# Tuning a minibinder against [ribosomal protein bS18]-alanine N-acetyltransferase

Target sequence: MRIAPARVKDVAGVVLLEREIVEAPHWAEAEYVAIVDAVEGSLRRCLLVAWQDEAMMGFAVGKVIGAEAELESVAVRSSARRGGVGLALCAAVVDWAWAQGAEGMDLEVRASSAGAIGLYRRLGFQDAGRRRGYYSDPQEDAVLMRLEQG

Starting minibinder, 64 residues: DEDDDEEFIREMEEEFRRALAAAGNDRSPEAIDRIIRAMFRGIGRGNYRRRRLLRRLLFRLLRQ

The predicted pose of the binder on its target:
């Protein structure tokens, strides 16, 4: 399994995969293209894809603004979910963010997502707060988590 | 509450505009980055709510 930045030609596959995944952001294709085509600036984003041979196993999106990073999305194909793909994708986004000069990374996650929360804790994210009723369909609290560099 | 959040966002947008004007409207990545870093330093690391609000504001402003 290898992780690499998405190319424009990979975006269609990302869209197909994320449409299969309820918790994915379900962004328009143009949003993903904008990440891949972006020129460097004060706002930086990455779209990373996990591959097993030619099969797309998952993807992740991160962003950096100044010294602050955010893990925007992580999506893993349902058939691949216990193979360490999510952990590898998140670790790669963290490494990318540190290379961009980020000093910390934040994320939000549904409070009921115990598997995801456990994964983030394995990476060193710590609880940083809670937002009541943050999510909809169904309504649910968000757990806020933060990873500090160093 | 929401009223405090809206006031904070308005204050931060004004701060960004004032800092940009003080820098002669220099929109180079380096100049913008200096403004952004200063704004985050002003909030403090433990105020996760306000830091998140600022990130969301800046994401909107920088996409334009």
């Amino acid at each position: 399994m290898r992780i690499a930045p998405a190319r424009v030609k990979d975006v269609a596959g990302v869209v197909l995969l994320e449409r299969e995944i309820v918790e994915a952001p379900h962004w328009a294709e143009a949003e993903y293209v904008a990440i891949v085509d972006a020129v460097e600036g004060s706002l930086r984003r990455c779209l990373l894809v996990a591959w097993q041979d030619e099969a797309m196993m998952g993807f992740a999106v991160g962003k950096v603004i100044g010294a602050e990073a955010e893990l925007e999305s992580v999506a893993v194909r349902s058939s691949a979910r216990r193979g360490g793909v999510g952990l590898a994708l998140c670790a790669a986004v963290v490494d990318w963010a540190w290379a961009q000069g980020a000093e910390g990374m934040d994320l939000e996650v549904r409070a009921s997502s115990a598997g995801a929360i456990g994964l983030y804790r394995r990476l060193g994210f710590q609880d940083a707060g809670r937002r009541r009723g943050y999510y909809s369909d169904p309504q649910e609290d968000a757990v806020l988590m933060r990873l500090e560099q160093g | 509450d929401e009223d405090d959040d809206e006031e904070f966002i308005r204050e931060m947008e004004e701060e960004f505009r004032r800092a940009l004007a003080a820098a002669g409207n220099d929109r180079s990545p380096e100049a913008i980055d200096r403004i952004i870093r200063a704004m985050f330093r002003g909030i403090g690391r433990g105020n996760y709510r306000r830091r998140r609000l600022l990130r969301r504001l800046l994401f909107r402003l920088l996409r334009q």

The site on the target, [ribosomal protein bS18]-alanine N-acetyltransferase, lay mostly on β-strands. The target offered a hydrophobic patch at Leu43 and Ile65, acidic residues including Glu68, Glu70, Asp106 and Glu108, and basic residues including Arg45, Lys63, Arg131 and Arg146. The starting binder met this surface mainly with its second and third helices.

All structures and outcomes here came from a prediction model, and real binding may differ. Each mutant was built on the current lead, the best design up to that point, and its substitutions were kept only if it ranked higher.

## 1. Arg49Asp/Phe59Lys

The double substitution Arg49Asp/Phe59Lys, in helix 3, ranked lower than the starting design. Binder Phe59 had rested against target Leu43, Arg45 and Lys63. Lysine gained a salt bridge to target Glu72, but gave up much of that packing and put a positive charge beside target Arg45 and Lys63. Binder Asp49, meanwhile, removed a positive charge near target Arg131. This mutant alone could not separate the two effects.

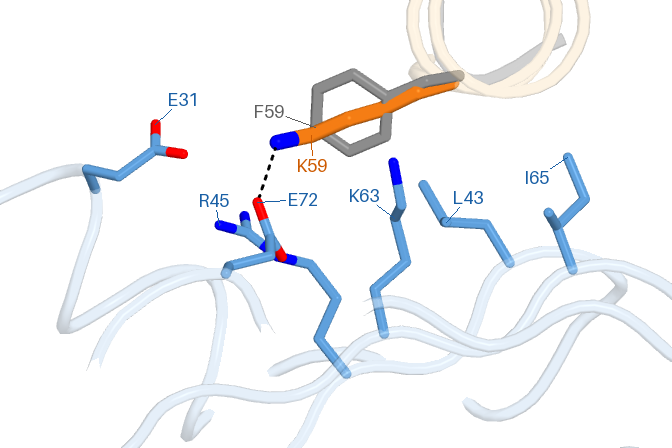
Phe59Lys, with the old side chain in gray, the new one in orange and target residues, including Leu43, Arg45, Lys63 and Glu72, in blue. Dashes in these pictures mark polar contacts in a single prediction; only those that persist from model to model count as bonds in the text.

## 2. Tyr48Ile/Arg49Lys

With Tyr48Ile/Arg49Lys, the modelled interaction got weaker. Binder Tyr48, early in helix 3, had lain against target Ala128 and Arg146. Isoleucine has a shorter reach, and lysine preserves the positive charge at binder position 49. The mutant could not be placed reliably on the target, however, so its contacts offered no explanation.

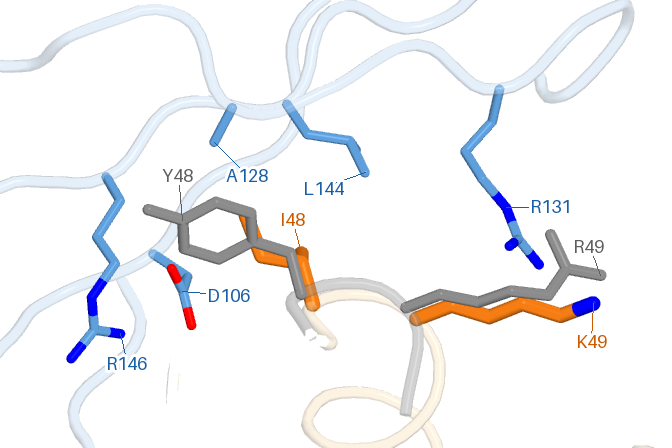
Tyr48Ile/Arg49Lys with target Ala128, Arg131, Leu144 and Arg146.

## 3. Phe40Lys/Arg52Glu

Phe40Lys/Arg52Glu ranked far lower. In the current lead, Phe40 of helix 2 leaned on target Glu68, while Arg52 of helix 3 touched target Glu108 near target Arg131. No dependable binding arrangement emerged for the mutant. Losing the aromatic ring, or bringing an acid toward target Glu108, might have contributed.

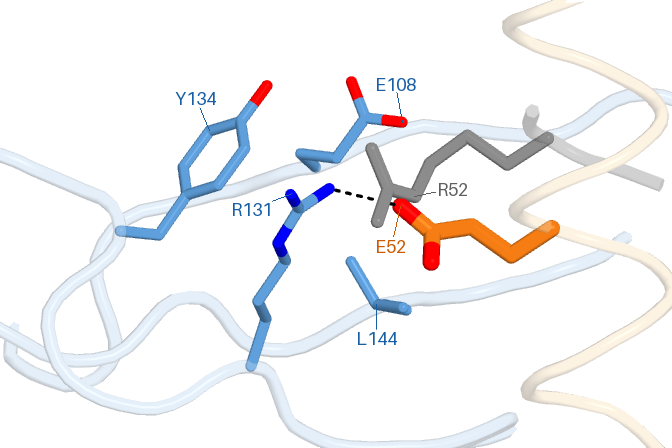
Arg52Glu with target Glu108, Arg131, Tyr134 and Leu144.

## 4. Asp33His

Asp33His, in helix 2, weakened the modelled interaction. The aspartate had only grazed target Ser42, Arg44 and Gly66, whereas histidine settled against target Gly66 and Ala67. The added packing did not explain the decline, though a bulky ring may have fitted poorly beside this loop.

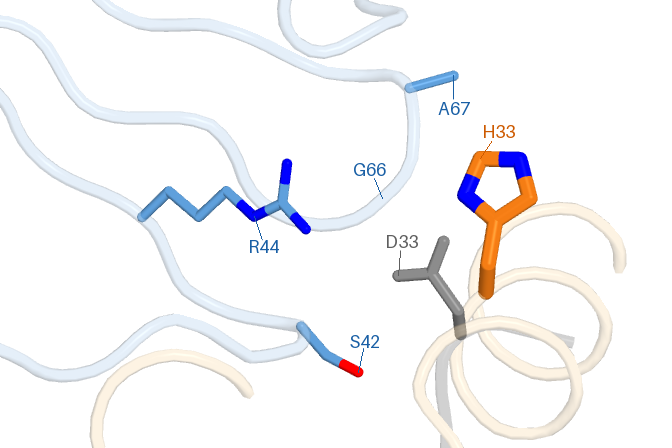
Asp33His with target Ser42, Arg44, Gly66 and Ala67.

## 5. Tyr48Trp/Phe59Tyr

Exchanging two aromatics in Tyr48Trp/Phe59Tyr gave a lower-ranking design. Binder Trp48 contacted target Leu144 in place of Ala128 and Arg146. Binder Tyr59 stayed against target Leu43 and Arg45 and hydrogen-bonded to the latter, but no longer packed against target Lys63. Either enlarged side chain could have been responsible.

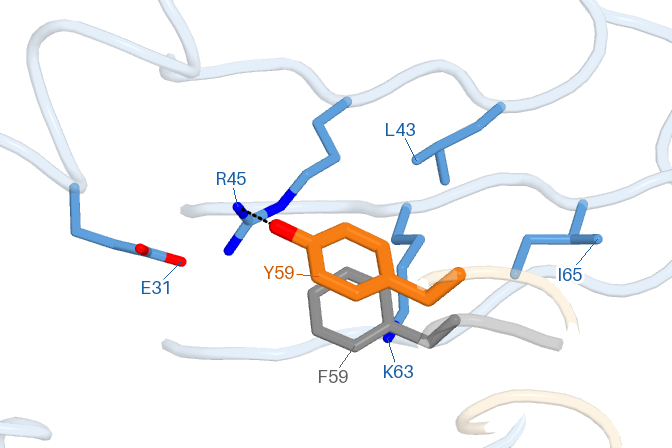
Phe59Tyr with target Leu43, Arg45 and Lys63.

## 6. Arg49Asp

On its own, Arg49Asp made the modelled interaction stronger, and this mutant became the current lead. The arginine had sat close to target Arg131, while aspartate only brushed target Arg131 and Leu144. Binder Arg51 also gained a salt bridge to target Asp106. Relief of charge repulsion was a likely reason for the gain. In hindsight, this pointed to Phe59Lys as the liability in mutant 1.

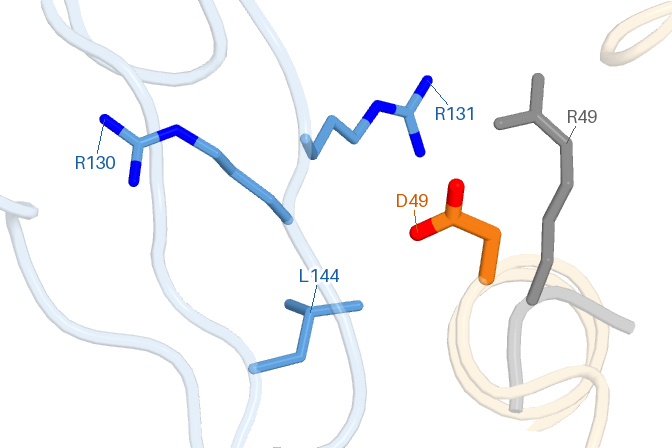
Arg49Asp with target Arg130, Arg131 and Leu144.

## 7. Tyr48Arg

Tyr48Arg ranked below the current lead. Tyrosine's packing against target Ala128 and Arg146 gave way to a positive charge beside that same arginine. Salt bridges from binder Arg45 to target Glu148 and from binder Arg51 to target Asp106 also disappeared. Although binder Arg51 no longer sat near target Arg146, that relief apparently did not offset the losses.

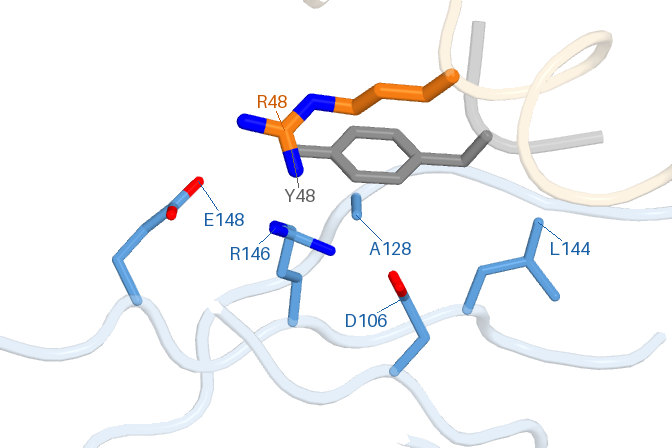
Tyr48Arg with target Asp106, Ala128, Arg146 and Glu148.

## 8. Phe59Tyr

The modelled interaction got weaker when Phe59Tyr was tried alone. Tyrosine kept the ring's contacts with target Leu43 and Arg45, reached target Lys63 and added a hydrogen bond to target Arg45. Elsewhere, binder Arg51 lost its salt bridge to target Asp106. A hydroxyl must shed water to enter an interface, and the new hydrogen bond may not have repaid that cost.

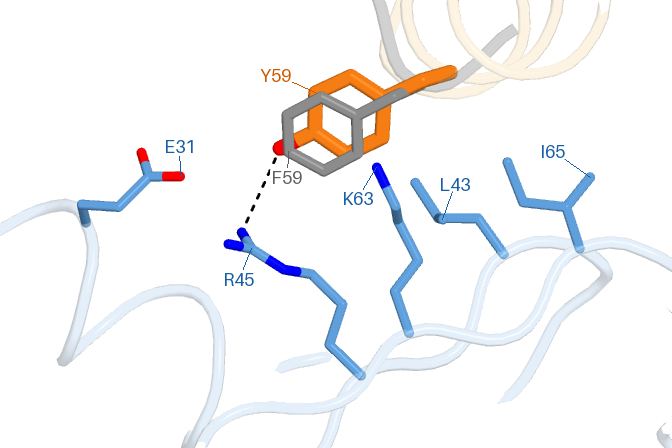
Phe59Tyr with target Glu31, Leu43, Arg45, Lys63 and Ile65.

## 9. Leu62Gln

Near the end of helix 3, Leu62Gln lowered the ranking. Leucine had made a hydrophobic contact with target Leu43. Glutamine instead hydrogen-bonded to target Ser42, and binder Arg56 gained a hydrogen bond to target Tyr134. The nonpolar contact seemed to be worth more than these polar additions.

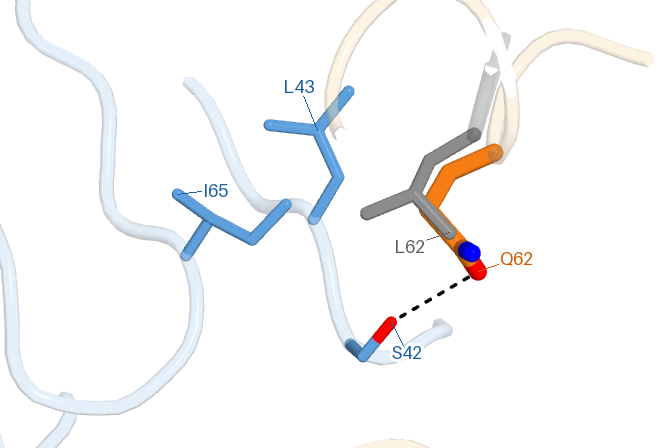
Leu62Gln with target Ser42, Leu43 and Ile65.

## 10. Pro29Thr

Pro29Thr, at the start of helix 2, ranked higher and was carried forward. Threonine kept proline's backbone hydrogen bond to target Ser42 and added packing against target Gly41. One helical turn along, binder Asp33 gained a hydrogen bond to target Ser42 and a salt bridge to target Arg44. Replacing the rigid proline may have let this end of the helix sit more snugly against the target loop.

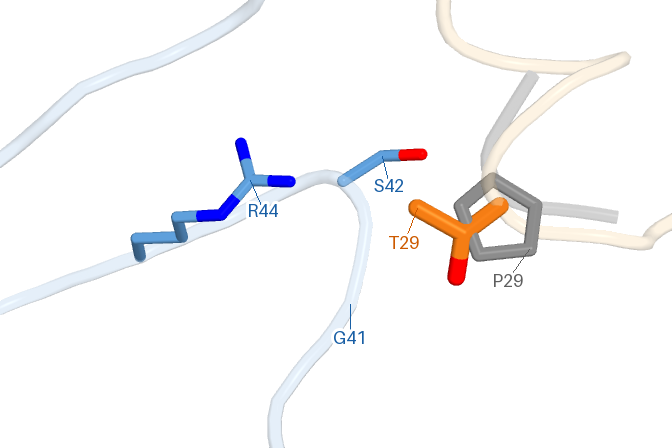
Pro29Thr with target Gly41, Ser42 and Arg44.

## 11. Asp33Asn/Tyr48Pro

Asp33Asn/Tyr48Pro strengthened the modelled interaction, and both substitutions entered the current lead. Binder Asn33 held the hydrogen bond to target Ser42 but lost the salt bridge to target Arg44. Binder Pro48 kept contact with target Ala128 and added target Leu144. Proline is often tolerated in a helix's first turn, and its compact ring may have suited this nonpolar spot.

Other contacts shifted too. Binder Asp5 formed a salt bridge with target Arg131, binder Arg55 packed against target Glu70, and binder Arg52 traded its salt bridge with target Glu108 for packing. Binder Thr29 lost its backbone hydrogen bond, and binder Arg37 left target Ala67. Neither substitution could be credited alone.

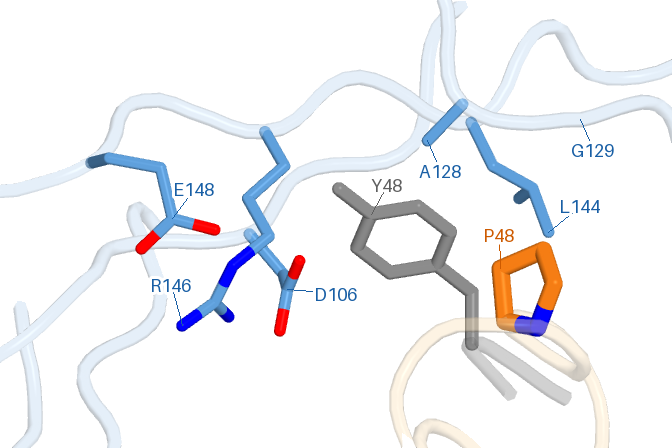
Tyr48Pro with target Ala128, Gly129, Leu144 and Arg146.

## 12. Asp4Glu

Asp4Glu left the ranking about level and was not kept. Neither side chain at this helix 1 position made lasting contact with the target, so lengthening the acid probably had little to act on.

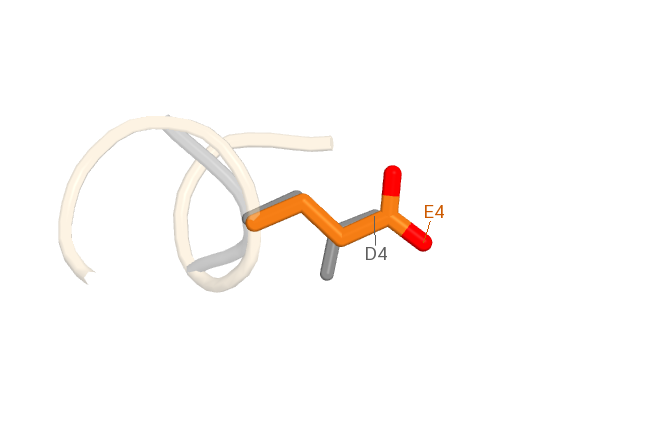
Asp4Glu, with no target residue near enough to draw.

## 13. Arg10Ala

The modelled interaction was essentially unchanged by Arg10Ala, also in helix 1, and the current lead stood. Neither residue engaged the target consistently. Binder Arg55 lost its packing against target Glu70 at no evident cost.

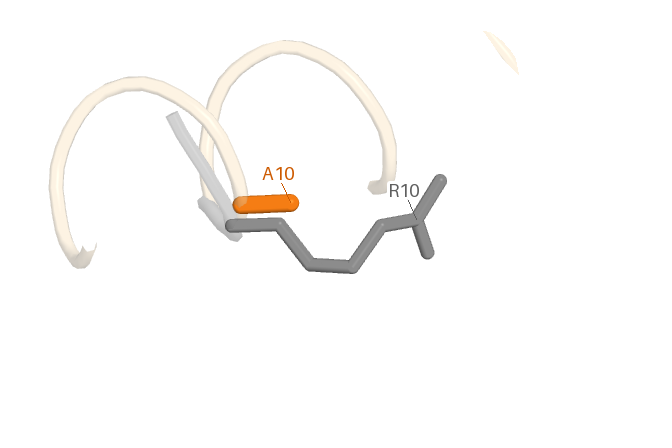
Arg10Ala, with no target residue within drawing range.

## 14. Thr29Val/Arg41Asp

The helix 2 mutant Thr29Val/Arg41Asp ranked higher and became the current lead. Valine sat against target Gly41 as threonine had, and binder Ile36 gained contact with target Gly66. Binder position 41 had no persistent partner on the target before or after. A more nonpolar contact or a better charge balance in this arginine-rich binder might have helped, but the two were not tested separately.

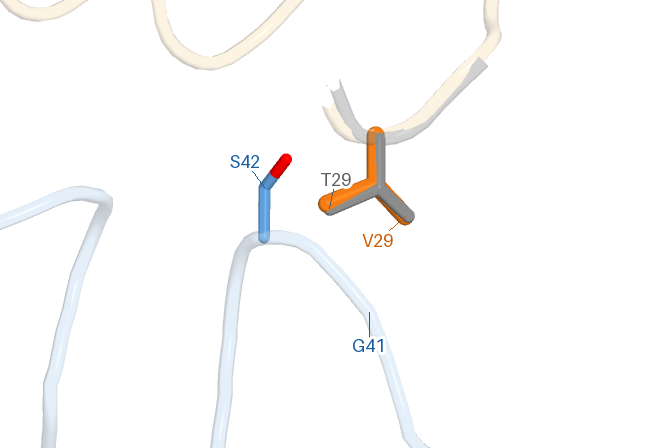
Thr29Val with target Gly41 and Ser42.

## 15. Ile36Gln

Ile36Gln made the modelled interaction much weaker. From the middle of helix 2, isoleucine had covered target Ile65 and Gly66. Glutamine retained only the Ile65 contact, and binder Asn33 lost its hydrogen bond to target Ser42. A flexible polar amide was probably a poor replacement for a branched hydrocarbon on this hydrophobic patch.

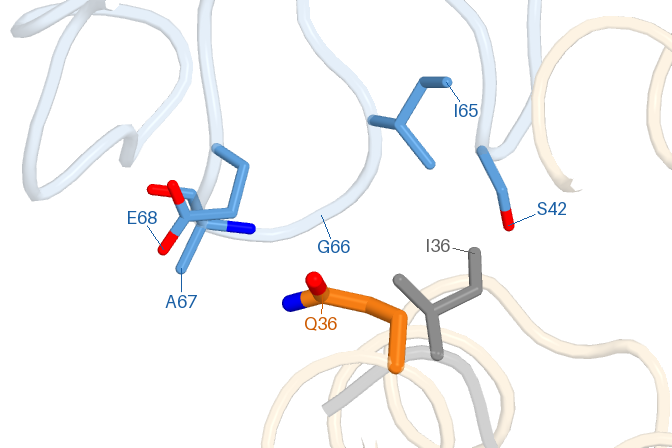
Ile36Gln with target Ser42, Ile65 and Gly66.

## 16. Asp5Trp

With Asp5Trp in helix 1, the design ranked lower. Tryptophan lay against target Arg131, replacing aspartate's salt bridge. Binder Asp49, which by now both packed against and formed a salt bridge with that arginine, lost both contacts, and binder Arg55 lost its packing against target Glu70. Target Arg131 appeared to be better served by acidic partners than by a large ring.

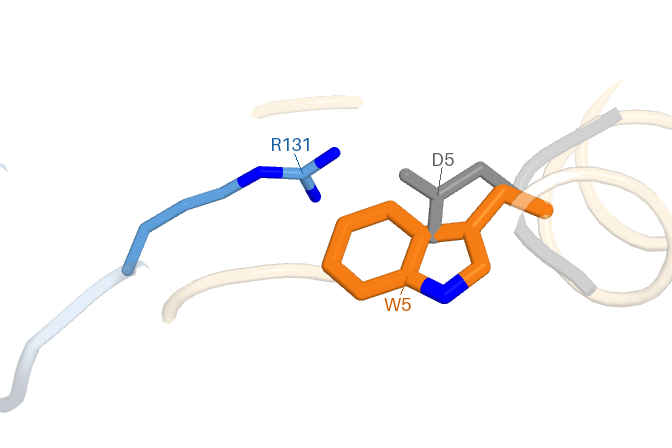
Asp5Trp with target Arg131.

## 17. Phe40Arg/Arg52Lys

Phe40Arg/Arg52Lys fell far below the current lead in rank. Binder Arg40 stayed against target Glu68 and added salt bridges to it and to target Glu103. Binder Lys52 kept the packing against target Glu108 and Tyr134, adding a salt bridge and a hydrogen bond to them, respectively. However, binder Ile36 lost contact with target Gly66, as did binder Pro48 with target Ala128. The new polar contacts may have come at the expense of overall fit, with either substitution a possible cause.

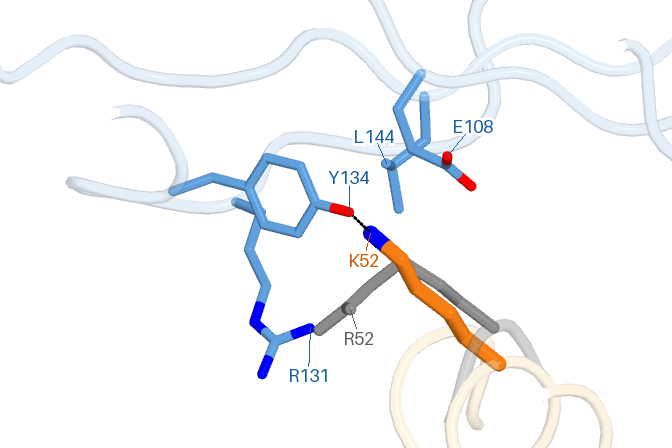
Arg52Lys with target Glu108, Arg131 and Tyr134.

## 18. Phe40Lys

Phe40Lys alone greatly weakened the modelled interaction. Lysine still touched target Glu68 and formed a salt bridge with it, but binder Ile36 came away from target Ile65 and Gly66. The phenyl ring, one turn from Ile36, probably supported that hydrophobic contact. Its removal could also account for much of the decline in mutants 3 and 17, leaving the effects at binder position 52 unresolved.

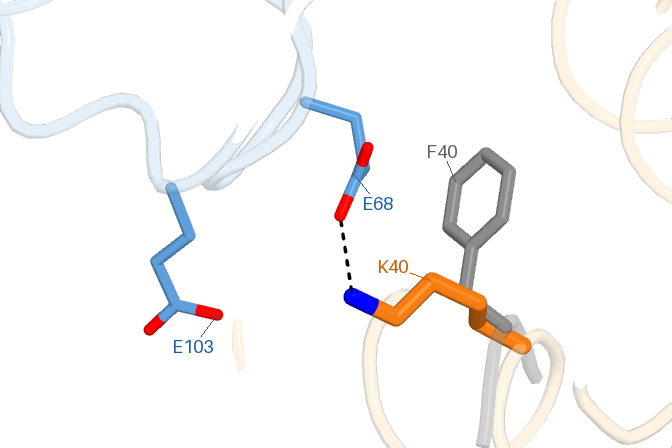
Phe40Lys with target Glu68 and Glu103.

## The final design

Mutant 14 was the best overall and ranked far higher than the start. It carried Pro29Val/Asp33Asn/Arg41Asp/Tyr48Pro/Arg49Asp, and its interface was predicted with confidence.

Final sequence: DEDDDEEFIREMEEEFRRALAAAGNDRSVEAINRIIRAMFDGIGRGNPDRRRLLRRLLFRLLRQ

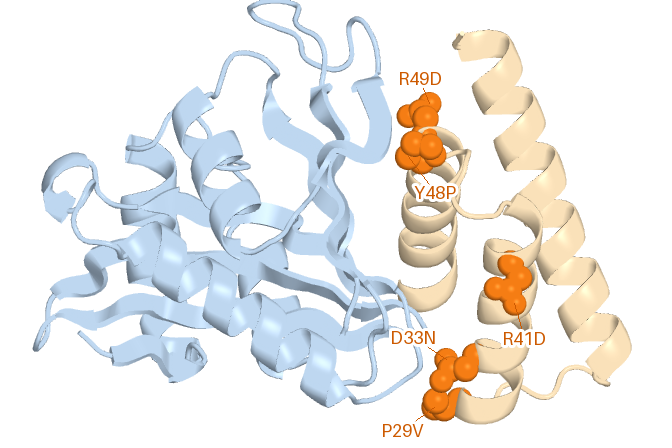
The whole final complex, with the target in pale blue, the binder in pale orange and side chains that differ from the start as orange spheres.

## What this target wants from a binder

The predictions favored nonpolar side chains over target Leu43, Ile65 and their neighbors, supplied by binder Ile36, Phe40, Leu58, Phe59 and Leu62. Binder positions 36 and 40 were the most sensitive of those tested.

They also favored acids at binder positions 5 and 49, facing target Arg131. Binder Arg55 formed salt bridges with target Glu70, Asp106 and Glu108, and binder Arg51 with target Glu68, though neither arginine was varied. At the edges, the best model used compact residues: binder Val29 on target Gly41, binder Asn33 at target Ser42, and binder Pro48 on target Ala128 and Leu144. Each of these arrived alongside another substitution, so their individual value remained uncertain.

The predictions argued against arginine at binder positions 48 and 49, bulky rings at 5 and 33, and more polar replacements at 36, 40, 59 and 62, even when those offered a new hydrogen bond or salt bridge.